The binder covers a mixed surface of bacterial ribosome-binding factor A: a patch of strands and loops, flanked by helices, where threonines and nonpolar side chains lie within a largely charged rim. It is a 94-residue minibinder that meets this surface with two helices.

Target sequence: METRRTRRVADLLHHEIAWVLERELKDPRVGFVTVTGVKVSADLRHARVYYTVLGDEAQRAETQRGLDSARAFVRRAVGMRMRIKVVPDLKFVYDEAFERGLRTQAAIEDIADDAENPDR

Starting binder sequence: DDDDDDDDDEEDIEPYAWLIKESFARQRKKLRKQLRKQIKKIRKSSGNSKEVRRAIKKLKRKYRRQLRQLNRIFRFQIDQMKKRRRDDDDDDDQ

Predicted complex (target, then binder):
């Protein structure tokens, strides 16, 4: 079970990683990425960074390659912003659960749109 | 209420929500910029008339699909964040 400390570290990492990916990473392979969550190991040495990205499977594959290549850069940039002694190693993981929830919600919204609302 | 409003969870949530909103606004703008750039390239490729129009129509359809997906991701992420904040305020009463 994760502790409150690992949860707080994960929340802080989430914010800082999202900032770095949007404003500092310049890899053209990385598409329109959204960080959906971060989980940190109990010893605070490893973090899984869950994400989703716009596009099809080809764009997903390219984005994964770009994020994998950028791990060290992102880790360093986050460390400079957080001013902590040990920054967890980052691993970028496509968020399958988020995508499932997104597909379900999209299907529900399509039904509602067919029923027509005045505007959106 | 005053103490909570000024110092605490609402400030943390509001700045983070603002950052998410700003991020998605920038992504929408970037997506639109990519579309315009691709349309310019197609028009300058000296292909003519009908094939150029068909290619542009296809690009616009793809752009609209991507924009809808981006908006859905944004709304879903905001909903998840609001749910987490509410749970934290209740201190896990259930």
């Amino acid at each position: 079970m994760e502790t409150r400390r690992t949860r707080r570290v994960a929340d802080l990492l989430h914010h800082e990683i999202a900032w770095v990916l949007e404003r500092e990473l310049k890899d053209p392979r990385v598409g329109f990425v959204t960080v959906t969550g971060v989980k940190v190991s109990a010893d605070l040495r490893h973090a899984r960074v869950y994400y989703t990205v716009l596009g099809d499977e080809a764009q997903r594959a390219e984005t994964q390659r770009g994020l994998d290549s950028a791990r060290a850069f992102v880790r360093r940039a986050v460390g400079m912003r957080m001013r902590i002694k040990v920054v967890p190693d980052l691993k970028f993981v496509y968020d399958e659960a988020f995508e499932r929830g997104l597909r379900t919600q999209a299907a529900i919204e399509d039904i509602a749109d067919d029923a027509e609302n005045p505007d959106r | 209420d005053d103490d909570d409003d000024d110092d605490d969870d609402e400030e943390d949530i509001e700045p983070y929500a603002w950052l998410i909103k700003e991020s998605f606004a920038r992504q929408r703008k970037k997506l639109r910029k990519q579309l315009r750039k691709q349309i310019k390239k197609i028009r300058k490729s000296s292909g003519n008339s009908k094939e150029v129009r068909r290619a542009i129509k296809k690009l616009k359809r793809k752009y609209r699909r991507q924009l809808r997906q981006l908006n859905r991701i944004f709304r879903f992420q905001i909903d998840q964040m609001k749910k987490r904040r509410r749970d934290d305020d209740d201190d896990d009463d259930q």

Every structure here is computed, and every binding outcome is inferred from those models rather than measured. Each variant is compared with the parent sequence, meaning the best design so far. Replacements are always made in the binder.

## Variant 1

Problem: Gln27 and Lys30, in the binder's first helix, both rest against target Phe32. What follows from Gln27Leu and Lys30Tyr?

Solution: The variant is predicted to bind far worse and is dropped. Leucine and tyrosine are plausible partners for an aromatic ring, but no reliable complex emerges, so contacts cannot show which replacement is responsible.

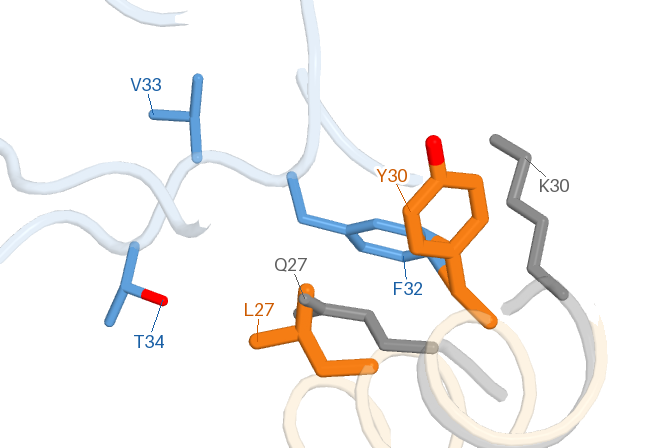
Gln27Leu and Lys30Tyr near target Phe32, Val33 and Thr34, with old side chains gray, new ones orange and target residues blue. Each close-up shows one of several predicted models, with close polar atoms joined by dashes; some don't hold up in repeat predictions, and the text doesn't count them.

## Variant 2

Problem: In the second helix, Arg72 touches target Ala106 and forms salt bridges with Glu109 and Asp110. Binder Phe76 lies against target Phe98, Gly101, Leu102 and Gln105, while Asp88 grazes target Arg7. How do Arg72Glu, Phe76Tyr and Asp88Trp fare?

Solution: They are predicted to diminish binding, so the parent sequence stays. The binder shifts, with Tyr76 hydrogen-bonding to target Asp95 and Trp88 meeting target Thr3, Arg4 and Arg7. Position 72 loses its salt bridges, and placing an acid near an acidic patch may outweigh the gains.

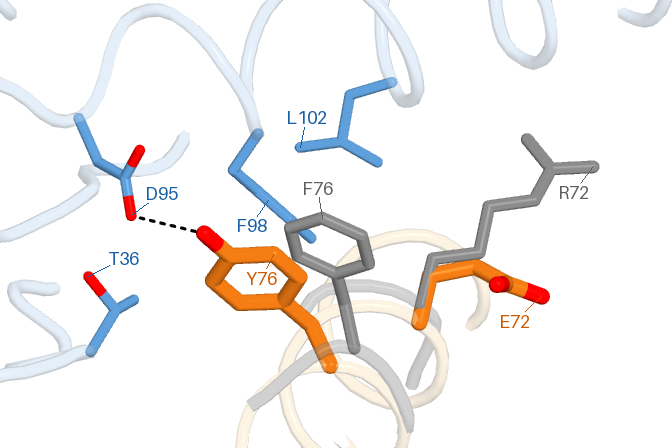
Phe76Tyr and Arg72Glu with target Thr36, Asp95, Phe98 and Leu102, the old binder superimposed on the new pose.

## Variant 3

Problem: Second-helix Ile73 nestles against target Thr34, Thr52 and Phe98, a ring that binder Phe76 also touches. What do Ile73Phe and Phe76Leu do?

Solution: This is expected to be a much weaker binder and is set aside. The model finds no dependable placement. A ring may be too bulky at position 73, though the pair cannot establish that.

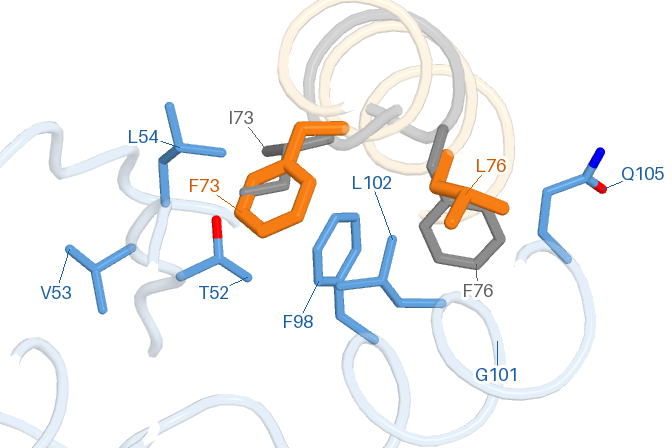
Ile73Phe and Phe76Leu among target Thr52, Leu54, Phe98 and Leu102.

## Variant 4

Problem: First-helix Leu31 and Gln34 contact target Phe32, and second-helix Gln69 contacts target Leu54. What is the effect of Leu31Met, Gln34Ile and Gln69Val?

Solution: Predicted binding is far worse, and the parent sequence is retained. There is no trustworthy pose to inspect. Isoleucine and valine branch close to the backbone, which might fit these helical sites poorly.

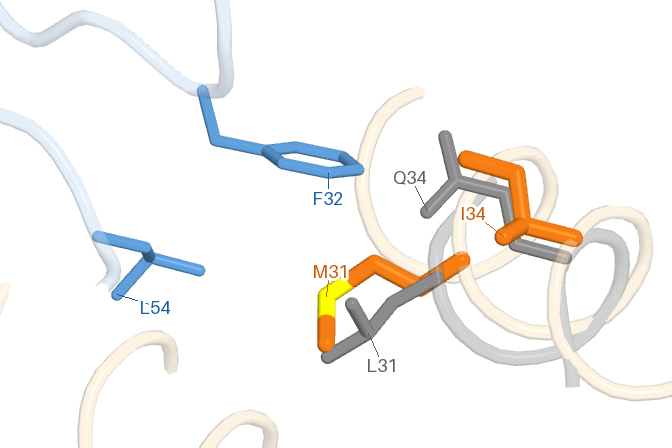
Leu31Met and Gln34Ile with target Phe32 and Leu54, the variant superimposed on the earlier pose.

## Variant 5

Problem: Gln27 touches target Phe32, Gln69 touches target Leu54, and second-helix Arg75 pairs with target Glu109. How does the binder respond to Gln27Met, Gln69Leu and Arg75Met?

Solution: These replacements are predicted to diminish binding sharply and are discarded. The complex is too uncertain to explain why, but making several contact residues nonpolar does not appear to be enough for a better fit.

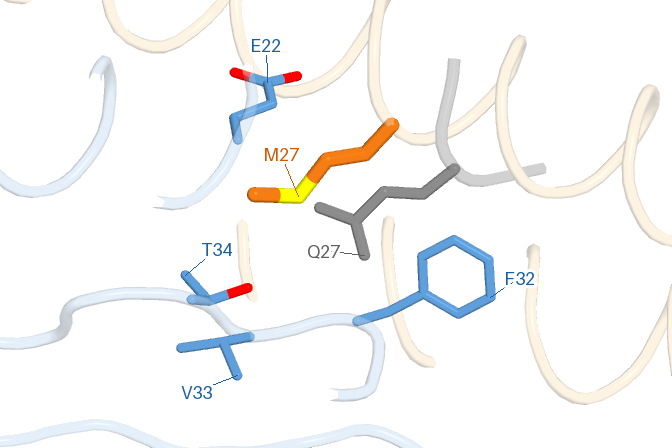
Gln27Met beside target Glu22, Phe32 and Thr34.

## Variant 6

Problem: In the first helix, Leu19 leans on target His15, while binder Glu22 has no lasting target contact. What comes of Leu19Met and Glu22Tyr?

Solution: The variant is predicted to bind about as well as the parent sequence, which stays. Met19 still meets target His15, and Tyr22 hydrogen-bonds to target Arg23. Binder Lys30 gains a salt bridge to target Glu22 as Phe76 loses target Gln105, so small gains and losses may cancel.

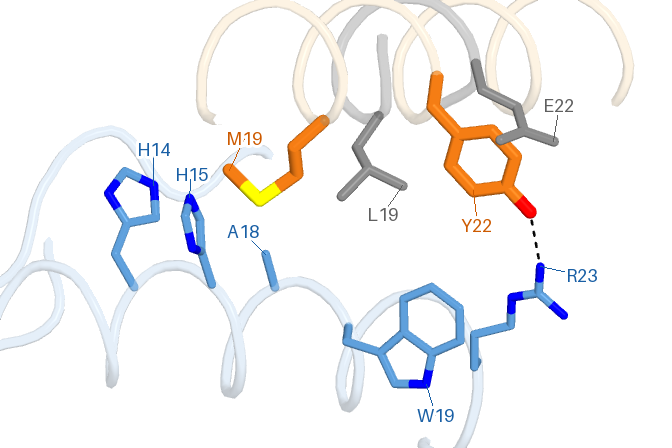
Leu19Met and Glu22Tyr near target His15, Ala18 and Arg23.

## Variant 7

Problem: Tyr16, in a binder loop, touches target His15, and Phe76 lies along the target helix from Phe98 to Gln105. What happens with Tyr16Phe and Phe76Val?

Solution: Expected binding is essentially unchanged, and neither is kept. Phe16 touches target Asp11 and His15, while Val76 retains target Phe98 and Leu102. Binder Arg72 and Gln80 add packing nearby, perhaps compensating for the missing ring.

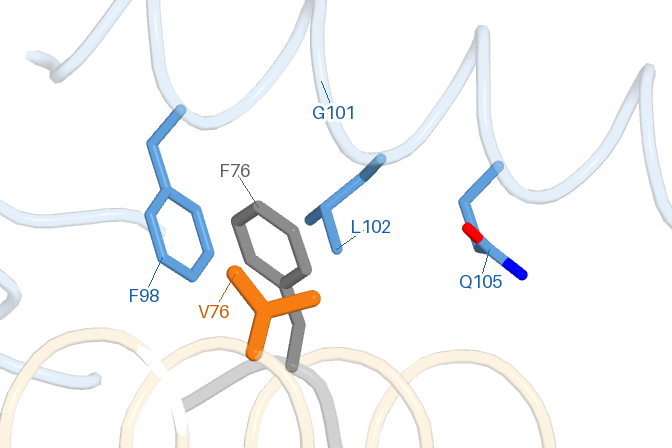
Phe76Val facing target Phe98, Gly101, Leu102 and Gln105.

## Variant 8

Problem: Leu19 contacts target His15, and Arg75 forms a salt bridge with target Glu109. Where do Leu19Gln and Arg75Met lead?

Solution: Predicted binding stays about level, so the parent sequence remains. Gln19 hydrogen-bonds to the side chain and backbone of target His15, while Met75 has no stable partner. Either the lost salt bridge matters little or the new bonds offset it.

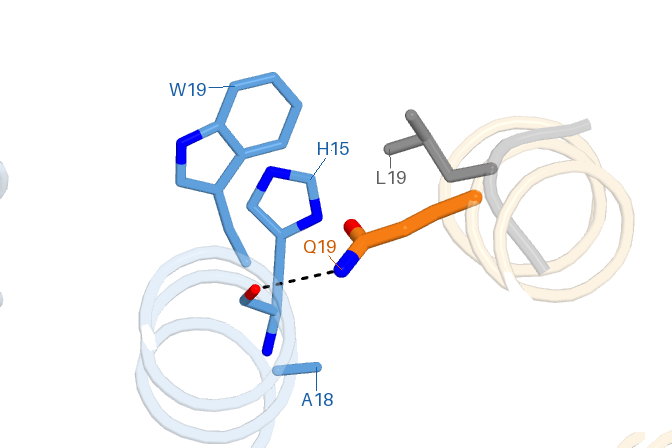
Leu19Gln beside the target's His15, Ala18 and Trp19.

## Variant 9

Problem: Gln27 and Gln34 touch target Phe32, and Ile73 sits against target Thr34, Thr52 and Phe98. What results from Gln27Met, Gln34Leu and Ile73Tyr?

Solution: A far weaker binder is expected, and the variant is dropped. No convincing pose forms. As in variant 3, a ring at position 73 could crowd the site, but the accompanying replacements are also suspects.

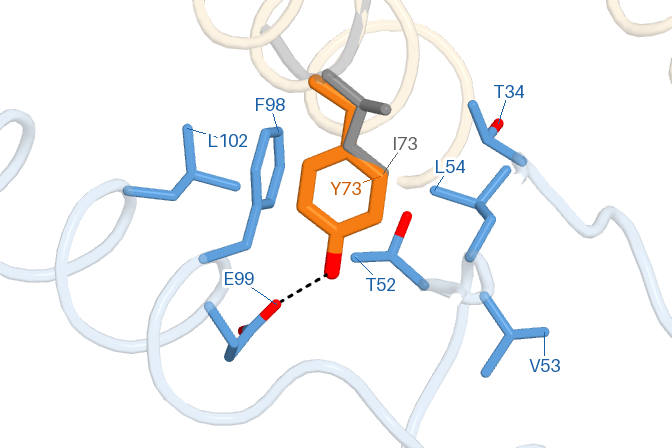
Ile73Tyr among target Thr34, Thr52, Phe98 and Leu102.

## Variant 10

Problem: Leu31 meets target Phe32, Gln69 meets target Leu54, and Ile73 spans the target's strand threonines and Phe98. How do Leu31Arg, Gln69Met and Ile73Leu perform?

Solution: The variant is predicted to bind worse and is not kept. In a shifted pose, Met69 and Leu73 reach target Leu102, and binder Arg65 and Arg68 gain salt bridges. However, positions 30, 31 and 34 lose target Phe32, and Leu19 loses target His15. Loosening the first helix probably costs more than the second gains.

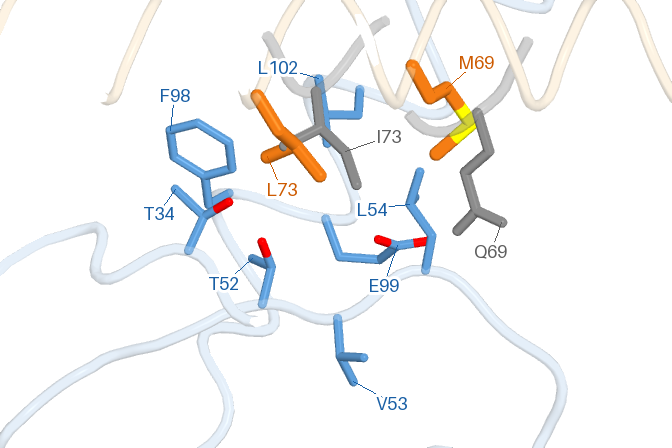
Ile73Leu and Gln69Met with target Thr34, Thr52, Leu54, Phe98 and Leu102.

## Variant 11

Problem: Leu19 rests on target His15, and Gln27 on target Phe32. What follows from Leu19Trp and Gln27Leu?

Solution: The pair is predicted to boost binding, and this variant becomes the parent sequence. Trp19 spreads across target His14, His15 and Ala18, Leu27 keeps the Phe32 contact, and binder Arg26 now presses against target Arg23. The broad indole ring likely helps by covering more helix surface, although neither replacement is tested alone. Leu27's presence here also casts suspicion on Lys30Tyr in variant 1.

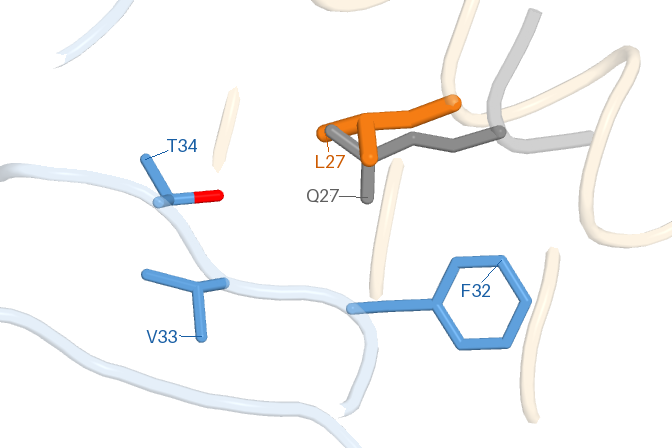
Gln27Leu near target Phe32, Val33 and Thr34.

## Variant 12

Problem: First-helix Arg26 lies against the similarly charged target Arg23, Leu31 touches target Phe32, and Arg72 engages target Ala106 and Asp110. What do Arg26Gln, Leu31Tyr and Arg72Lys do?

Solution: The variant is predicted to bind much worse and is discarded. Its placement is too doubtful for contacts to give a reason. Any relief of charge repulsion at position 26 seems to be outweighed.

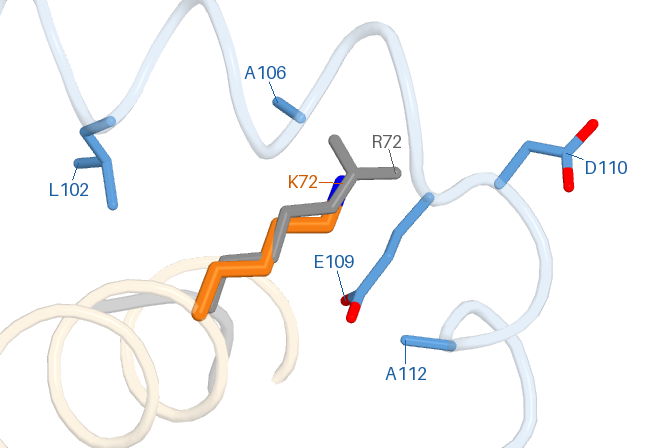
Arg72Lys with target Ala106, Glu109 and Asp110.

## Variant 13

Problem: Binder Glu22 has no stable partner, while Lys30 hydrogen-bonds to the backbone of the target's own Glu22. What is the effect of Glu22Leu and Lys30Glu?

Solution: This is expected to be a weaker binder, so the parent sequence stands. Leu22 finds no lasting contact, and Glu30 lies against target Phe32. Glutamate cannot donate lysine's hydrogen bond and brings negative charge near a target acid, which may explain the decline.

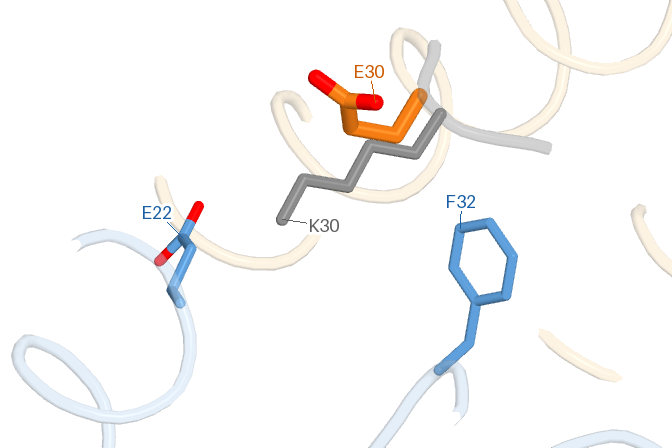
Lys30Glu beside target Glu22 and Phe32.

## Variant 14

Problem: First-helix Ser23 brushes target Glu22, and Ile73 contacts target Thr34, Thr52, Phe98 and Leu102. How do Ser23Thr and Ile73Leu fare?

Solution: They are predicted to diminish binding and are left behind. Thr23 remains a marginal contact, while Leu73 loses target Thr34. Isoleucine's shape may fit better here, although leucine does reach Thr34 in the shifted pose of variant 10, and Thr23 could contribute.

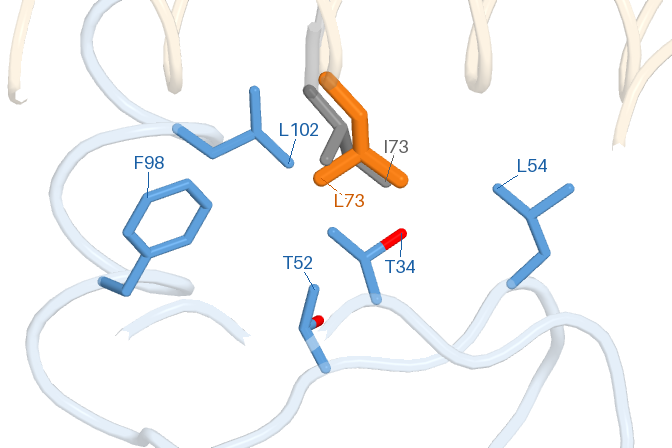
Ile73Leu among target Thr34, Thr52, Phe98 and Leu102.

## Variant 15

Problem: Tyr16 now lacks a consistent contact, Ser23 skims target Glu22, and Arg75 pairs with target Glu109. What comes of Tyr16Ile, Ser23Asp and Arg75Gln?

Solution: Modelled binding is worse, and the parent sequence is retained. Ile16 only grazes target Asp11, Asp23 sits close to target Glu22, and Gln75 loses the salt bridge. Since variant 8 tolerates that loss, repulsion between the acids is the likelier cause.

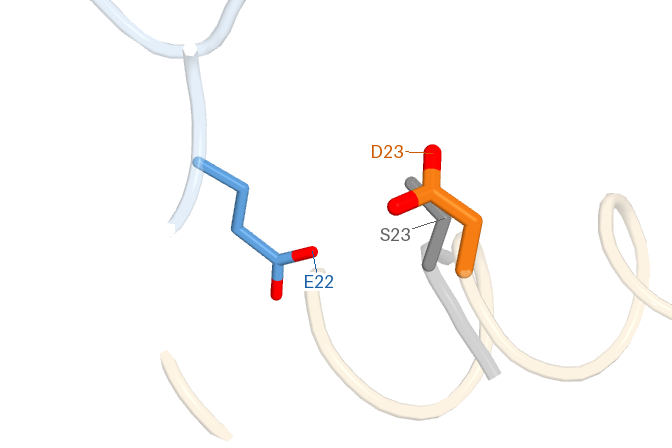
Ser23Asp next to target Glu22.

## Variant 16

Problem: Neither Tyr16 nor second-helix Arg85 holds a target contact, while Phe76 touches target Phe98, Gly101 and Leu102. What happens with Tyr16Arg, Phe76Leu and Arg85Tyr?

Solution: The variant is expected to be a stronger binder and becomes the parent sequence. Leu76 keeps target Phe98 and Leu102, Tyr85 lightly meets target Arg7 and Asp11, and Arg16 has no regular partner. Elsewhere, Gln77 gains a hydrogen bond to target His14, and Arg84 gains a salt bridge to target Glu2 and a backbone hydrogen bond to Arg7. The benefit may be indirect, through better seating of the second helix, and no single replacement can claim it.

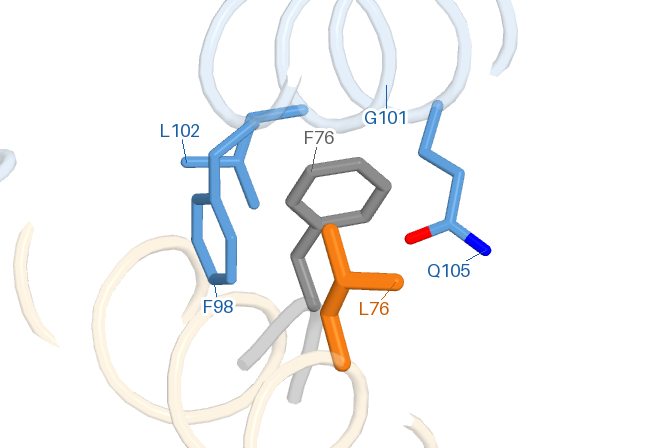
Phe76Leu facing target Phe98, Gly101, Leu102 and Gln105.

## Variant 17

Problem: Trp19 covers target His14, His15 and Ala18, while Arg72 lies against target Ala106 and Glu109, forming a salt bridge with the latter. Where do Trp19His and Arg72Lys lead?

Solution: They are predicted to diminish binding greatly and are not adopted. His19 reaches only target His15, and Lys72 keeps the salt bridge without the packing. Binder Gln77 loses target Phe98, and Arg84 loses its bonds to target Glu2 and Arg7. Both replacements shrink the side chain, suggesting that surface coverage matters beyond aromatic character or charge.

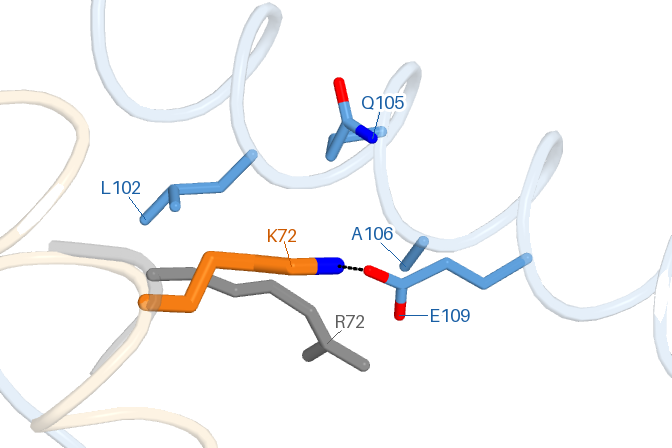
Arg72Lys near target Leu102, Gln105, Ala106 and Glu109.

## What the predictions favor

The best design is variant 16, which is predicted to bind far better than the start and has a confidently modelled interface. It carries Tyr16Arg, Leu19Trp, Gln27Leu, Phe76Leu and Arg85Tyr.

Final binder sequence: DDDDDDDDDEEDIEPRAWWIKESFARLRKKLRKQLRKQIKKIRKSSGNSKEVRRAIKKLKRKYRRQLRQLNRIFRLQIDQMKKRYRDDDDDDDQ

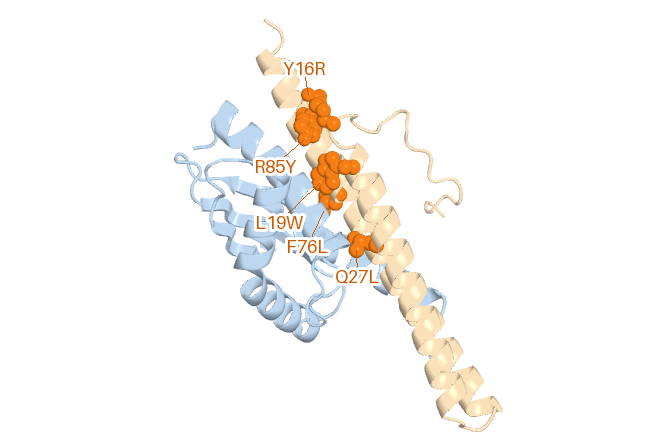
The whole final complex, with the target pale blue, the binder pale orange and side chains that differ from the start as orange spheres.

On the binder's first helix, the predictions favor a broad aromatic residue at position 19 to cover target His14, His15 and Ala18. Small, neutral Ser23 and positive Lys30 suit the region around target Glu22. Lys30, Leu31 and Gln34 gather around target Phe32, and leucine is accepted at position 27.

On the second helix, they favor Ile73 against target Thr34, Thr52, Phe98 and Leu102, supported by a nonpolar residue at position 76 that need not be aromatic. Gln69 and Leu70 cover target Leu54, and Arg72 offers both packing and positive charge to target Glu109. Gln77 hydrogen-bonds to target His14 and the Val35 backbone, while Arg84 pairs with target Glu2 and Asp11.

The predictions disfavor acids at binder positions 23, 30 and 72, rings or leucine at 73, and lysine at 72. Every variant that replaces Leu31 or Gln69 is also predicted to bind worse. Because replacements always come in groups, these preferences are inferences, but together they favor keeping both helices seated and avoiding new contacts that come at the expense of those around target His15 and Phe32.